The target is the crossover junction endodeoxyribonuclease RuvC from Actinomycetota.

Target sequence: MRVLAVDPGLTRCGVAVVETRPDGRARAVVAEVVRTDPDADHADRLRAVFDAVATHLDQTQPDVLVVERVFSQSNVRSAMGTAQAAAVCMLAANQRGLPVHQHTPTEVKAAVTGSGRADKAQVAFMVGRILGLRDLPKPVDVTDALALGICHVWRSRTPVGVRT

Starting minibinder sequence: GEEEIKKIARKYAFKMANAITEPGMSPEFQDAHIVFVMAYNTGSIELFRRFLEMANEAVKREKKKTKAYEMFKKALGEFEKEFLEEVSK

Predicted starting complex, target first:
């Protein structure tokens, strides 16, 4: 299974493509950030996010798109930009006939570390170990997208070594 | 079953995750913990058994018995006991 994972944001949108290997381990195919100028036209910023995700969808041919489920944020303006960025990513996948799934931050933390109570440093550490990275890609938005991708590929598989 | 084993694993996961992220913990513990989280996400009894094999070997071979090592070893032993009791039902 190959997943395109998005950590949505209008200024920085984390994009990761993660796949399972035959042995059930996760591998990173893409780990990038889409950046837009905060002073640019808002619709142009959304178009840039949409176009970047669409390009990755076309080039990597994933089976699904996953987005982190946005919970309440203290900043309404930031929450709106994040939701709009998520919406255009979902639309890009939908136009290609791809299923869209969502995971909560708690689910992602549990999938990557074994504990939904893990802090960001523990998540980042485990992402690097799971993917065999010496240094985590920057910014943190990319690491969060990688974690989301790992979460989905591992939770949507038939268990490795299933017995009959 | 699978749900009960995941519940048992969740109970000890936080302590093990804290231990393996401490400086000075050997890579073997981290490799074992990767198998643990794979097992947790799938509910695979076979992967949990693989984890136990790897983790116990790491404990056996470790020369630097830090506080993090002792915390991991304790959590591992408690998890193993409950896991084996559950799969024996």

The structures and binding effects here are model predictions, so experiments might show something different.

## Mutant 1: P27D

P27, in the binder's second helix, only grazes the target's R129. Would you keep the P27D mutant or drop it?

Either way; predicted binding hardly shifts. D27 also just brushes R129, probably too loosely for their opposite charges to help. The starting sequence remains the best design so far.

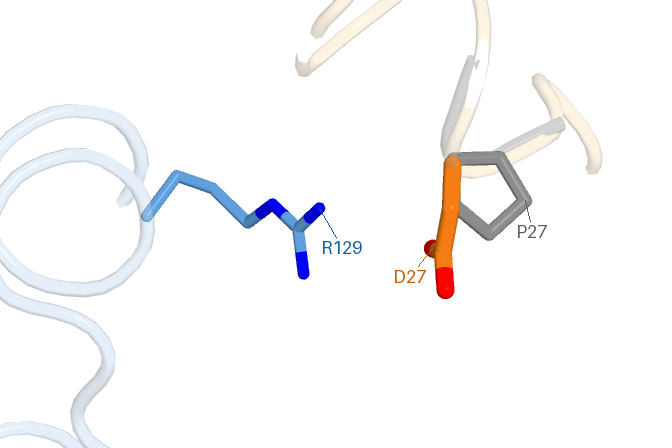
P27D beside target R129, with the old side chain in gray, the new one in orange and target residues in blue. The close-ups each come from a single predicted structure, whose polar contacts are dashed; a bond that most other predictions lack is treated as absent in the text.

## Mutant 2: Y40L/T42R

In the second helix, Y40 rests on the target's A110, while T42 skims its W154 and P159. Is binding impaired by Y40L/T42R?

Not at all; it is predicted to be enhanced. L40 lies against target G114, and R42 hydrogen-bonds to target T158 and meets V160. Binder R50 also picks up a contact with target T164. The wider footprint may explain the gain, though neither edit can be credited alone. Both are carried forward.

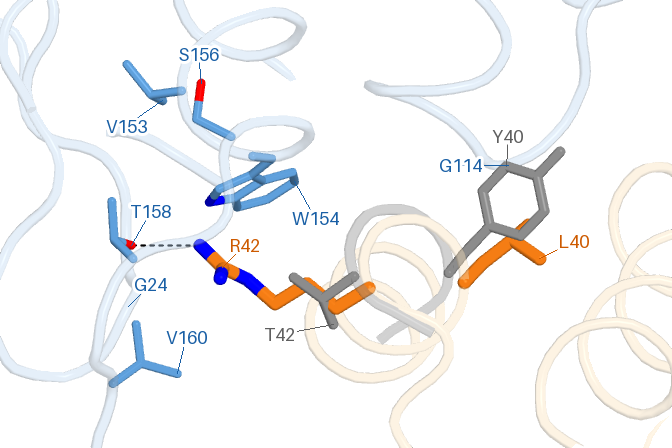
Y40L/T42R among target residues including G114, W154, T158 and V160.

## Mutant 3: I34E

I34, in the second helix, nestles against the target's R129 and I130. Is I34E likely to strengthen binding?

No, predicted binding is far weaker, and the binder cannot be placed reliably on the target. Glutamate can pair with arginine, but this spot probably needs a nonpolar group to cover I130 and the hydrocarbon stem of R129.

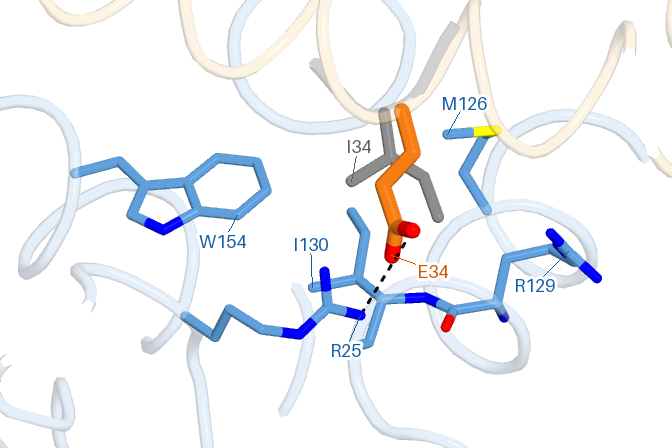
I34E with target R25, M126, R129, I130 and W154.

## Mutant 4: H33I/N41Y

Both of these second-helix residues hydrogen-bond to the target's backbone, H33 at T113 and N41 at A111. H33 also touches target M126, and N41 sits against A111 and W154. Would you keep H33I/N41Y or drop it?

Drop it; modelled binding suffers badly, with no dependable arrangement of the complex. Isoleucine cannot supply histidine's side-chain hydrogen bond, and tyrosine is much bulkier than asparagine. Either edit, or both, could be responsible.

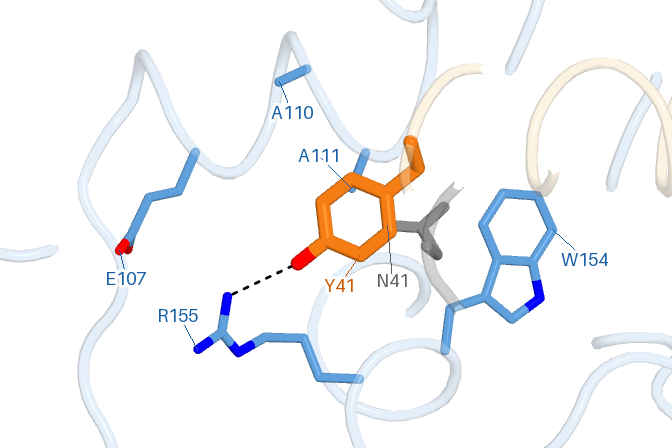
The N41Y edit with target E107, A110, A111, W154 and R155.

## Mutant 5: P27D

The best design so far carries Y40L/T42R, and its P27 still makes only glancing contact with target R129. Is binding impaired by P27D in this setting?

No, the prediction improves. D27 remains at the fringe of R129, while binder N41 gains a contact with target R155 and binder R50 loses its contact with target T164. Charge attraction may contribute, but the contacts do not clearly explain why a previously neutral edit now helps. P27D is carried forward.

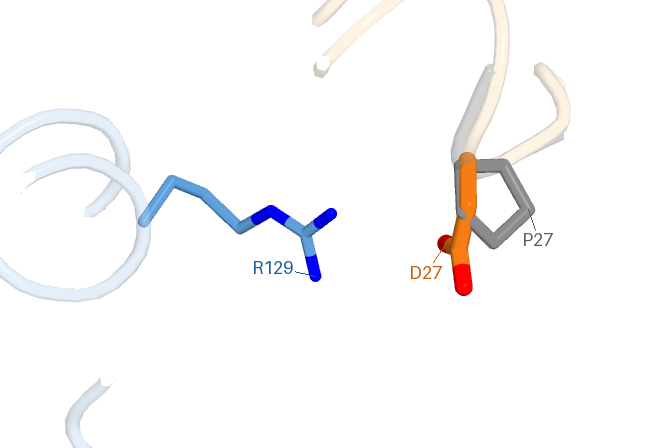
P27D next to the target's R129.

## Mutant 6: N41I

The binder's N41 fits against target A111, W154 and R155, hydrogen-bonding to R155 and the backbone of A111. Is N41I likely to strengthen binding?

No, it is expected to weaken it greatly, and no trustworthy bound structure emerges. Isoleucine is not much larger than asparagine, but its branched, nonpolar side chain cannot form those hydrogen bonds, which suggests that they help anchor the second helix.

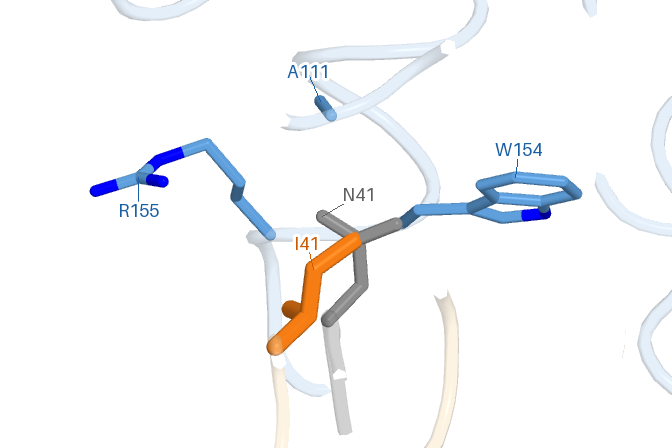
N41I with target A111, W154 and R155.

## Mutant 7: N18M/L40P

N18, in the binder's first helix, hydrogen-bonds to target Q122, and L40, in the second, covers target G114. Would you keep N18M/L40P or drop it?

Drop it; computed binding falls sharply. The binder docks differently, with M18 against target F125 and R129 and a backbone hydrogen bond to R129, while P40 has no lasting contact. Proline may distort the helix, and losing the bond to Q122 may also hurt, but the effects cannot be separated.

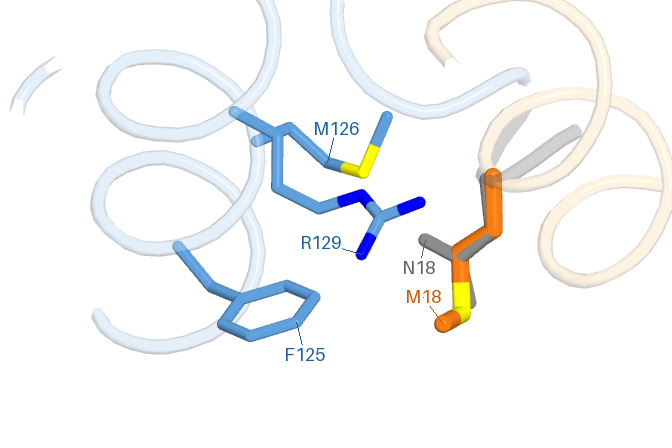
N18M with target F125, M126 and R129, the previous binder overlaid on the mutant's pose.

## Mutant 8: A13E

The small A13 of the first helix sits against the target's G114. Is binding impaired by A13E?

Yes, severely, according to the prediction. E13 still meets G114, but binder F14 loses target S115 and binder L40 loses G114. A longer, charged side chain probably keeps its neighbours from settling onto this target loop.

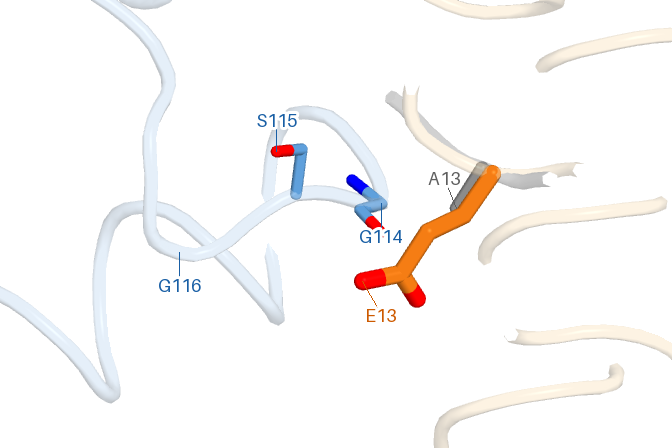
A13E beside target G114, S115 and G116.

## Mutant 9: F14I

F14, in the first helix, lies across the target's loop residues S115 and R117. Is F14I likely to strengthen binding?

No, modelled binding is much weaker. I14 retains S115 but no longer reaches R117. A flat aromatic ring is a good partner for arginine, and the shorter isoleucine apparently cannot replace it despite also being hydrophobic.

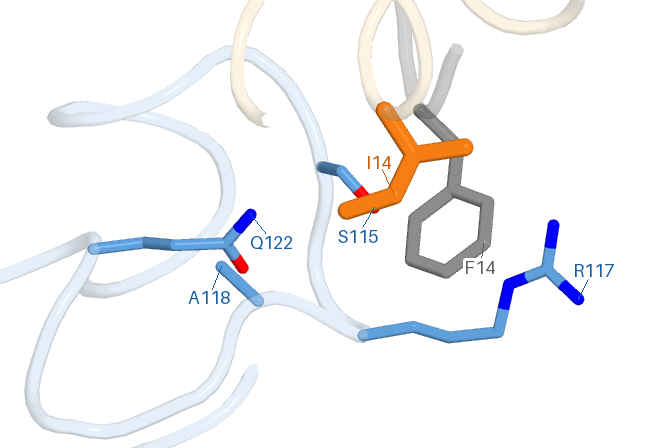
F14I with target S115, R117, A118 and Q122.

## Mutant 10: N18T/N41W

Binder N18 hydrogen-bonds to target Q122, while binder N41 bonds to the target's R155 and A111 backbone and touches W154. Would you keep N18T/N41W or drop it?

Drop it; predicted binding suffers heavily, and the binder's placement becomes uncertain. Threonine may be too short to reach Q122, and tryptophan may crowd the site around A111. With both helices edited together, the share of each is unclear.

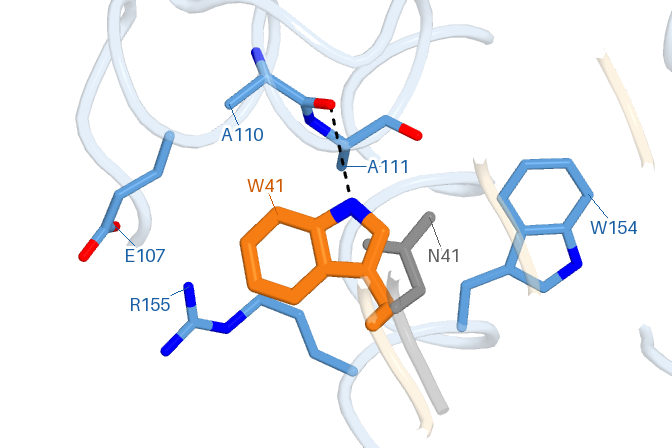
The N41W edit with target E107, A110, A111, W154 and R155.

## Mutant 11: T21M/Q30Y

T21, in the first helix, touches target Q122 and F125. Q30, in the second, leans on target F125 and R129 and hydrogen-bonds to the latter. Is binding impaired by T21M/Q30Y?

Yes, the computed loss is large. M21 leaves F125 and contacts target T113, Q122 and M126, while Y30 stays on F125 and R129 without the hydrogen bond. Two enlarged side chains may fit poorly around the same target helix, though neither is tested alone.

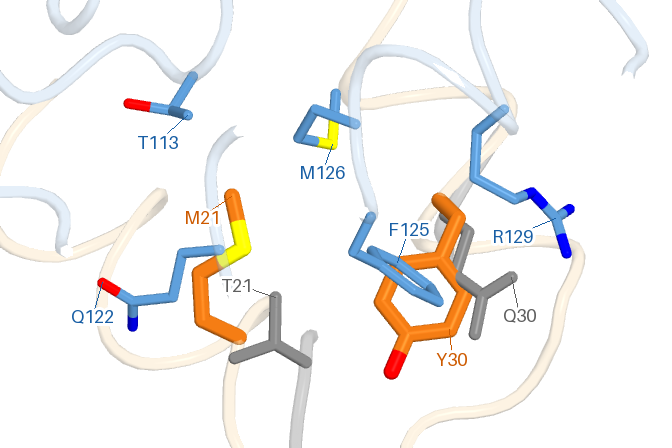
T21M/Q30Y with target T113, Q122, F125, M126 and R129.

## Mutant 12: Q30L

The binder's Q30 offers both packing against target F125 and R129 and a hydrogen bond to R129. Is Q30L likely to strengthen binding?

No, it is predicted to be about neutral. L30 keeps both neighbours and gives up the hydrogen bond, so that bond seems dispensable, or is offset by nonpolar contact. The best design so far retains Q30.

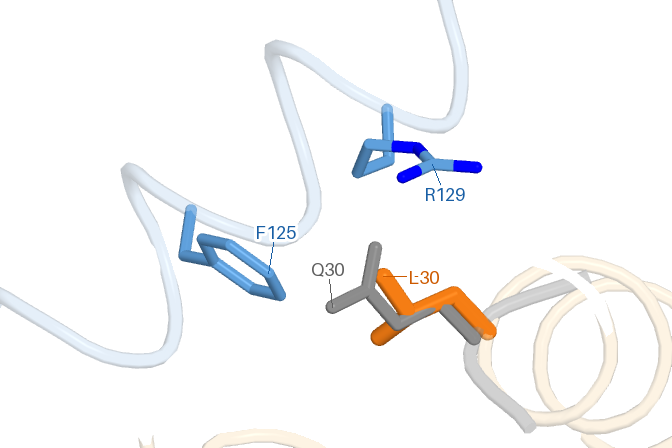
Q30L beside target F125 and R129.

## Mutant 13: A13Y

Binder A13 meets the target at G114, where the lack of a side chain lets a helix approach closely. Would you keep A13Y or drop it?

Drop it; expected binding is far poorer, and no convincing docking is found. The ring probably has no room against the loop. Together with A13E, this points to a size limit, whether the side chain is charged or not.

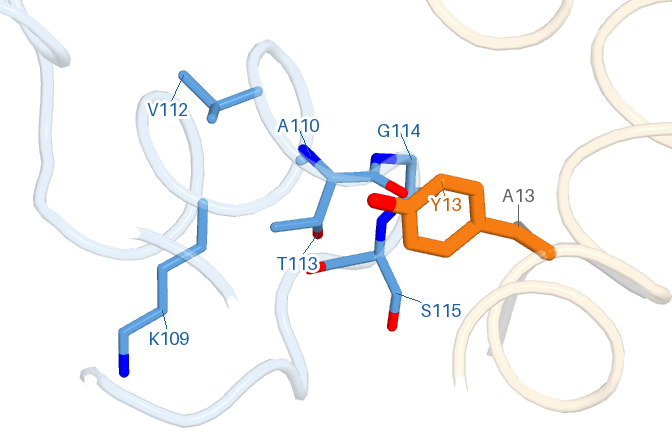
A13Y overlaid on the earlier design's pose, with target residues including T113, G114 and S115.

## Mutant 14: Q30I

Binder Q30 still lies against target F125 and R129, with its hydrogen bond to the arginine. Is binding impaired by Q30I?

Not at all; modelled binding is enhanced. I30 touches the same residues without that bond, and binder T21 gains a hydrogen bond to target Q122. Since leucine is neutral here, shape probably matters beyond hydrophobicity: isoleucine branches nearer the backbone and may fit more snugly. Q30I is carried forward.

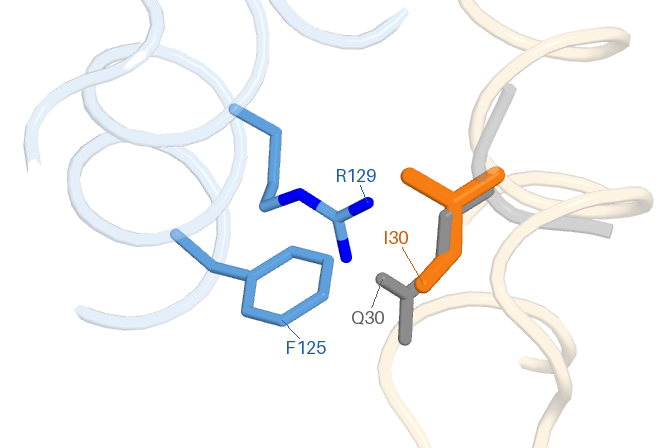
Q30I beside target F125 and R129.

## Mutant 15: D27E

In the best design so far, D27 now forms a salt bridge with the target's R129. Is D27E likely to strengthen binding?

No, computed binding stays about level. E27 makes the same salt bridge, suggesting that the flexible arginine accommodates either length of acidic side chain. D27 stays.

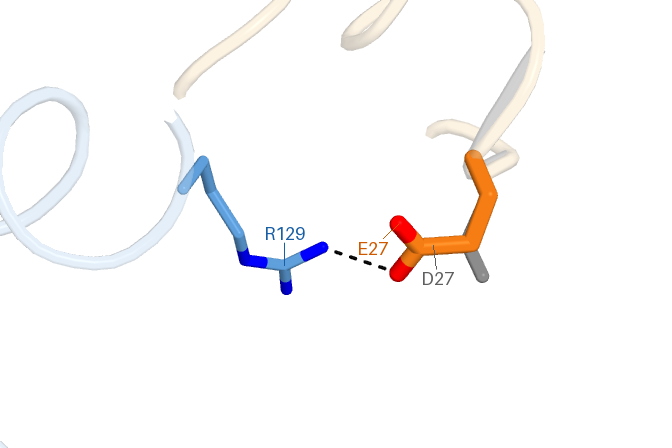
D27E next to target R129.

## Mutant 16: A17L

A17, in the first helix, scarcely reaches the target's T113 and Q122. Would you keep A17L or drop it?

Keep it; predicted binding improves. L17 tucks in among target T113, A118, Q122 and M126, probably filling space that alanine leaves empty. That appears to outweigh binder T21 losing its hydrogen bond and packing with Q122. A17L joins the best design so far.

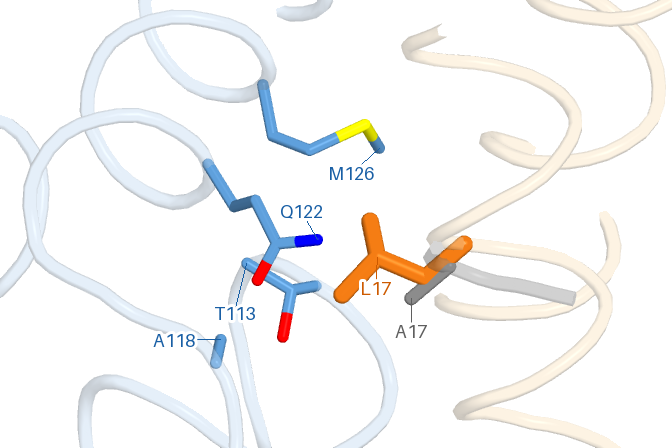
A17L with target T113, A118, Q122 and M126.

## Mutant 17: N41W

Binder N41 continues to touch target A111, W154 and R155, with hydrogen bonds to R155 and the A111 backbone. Is binding impaired by N41W alone?

Yes, it is impaired in the prediction. W41 still bonds to the A111 backbone and contacts target A110, A111 and R155, but it loses W154 and the hydrogen bond to R155. Tryptophan seems to do only part of the compact amide's job, so N41 stays.

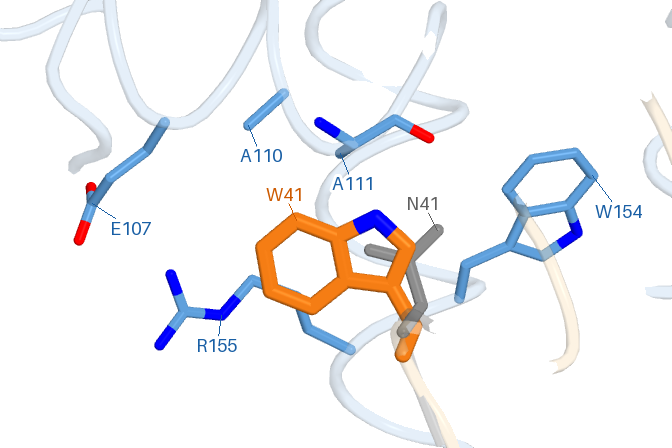
N41W among target E107, A110, A111, W154 and R155.

## The overall best design

Mutant 16, carrying A17L/P27D/Q30I/Y40L/T42R, is the overall best. It is predicted to bind far better than the starting design, and its interface is modelled with confidence.

Final sequence: GEEEIKKIARKYAFKMLNAITEPGMSDEFIDAHIVFVMALNRGSIELFRRFLEMANEAVKREKKKTKAYEMFKKALGEFEKEFLEEVSK

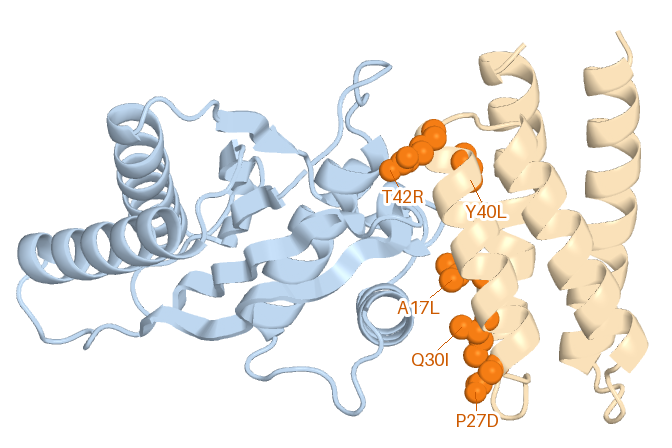
The whole final complex, with the target in pale blue, the binder in pale orange and side chains that differ from the start as orange spheres.

## What this target wants from a binder

On the binder's first helix, the predictions favor a small alanine at 13 against target G114, an aromatic ring at 14 over S115 and R117, and leucine at 17 between that loop and the helix bearing Q122 and M126. Binder N18 adds a hydrogen bond to Q122, while binder I20 and T21 cover target F125.

On the second helix, they favor an acidic residue at 27 to pair with target R129, and isoleucines at 30 and 34 along target F125, R129 and I130. Binder V37 and M38 provide nonpolar contact with target W154. Binder H33 and N41 hydrogen-bond to the target's backbone, and asparagine outperforms every replacement tried at 41. Binder L40 and R42 are supported only as a pair, and R42 is not among the final interface contacts.

The predictions argue against large side chains at 13, losing the ring at 14, a negative charge at 34, and nonpolar or bulky replacements at 41. Proline at 40 is also suspect, although it is tested only alongside another edit.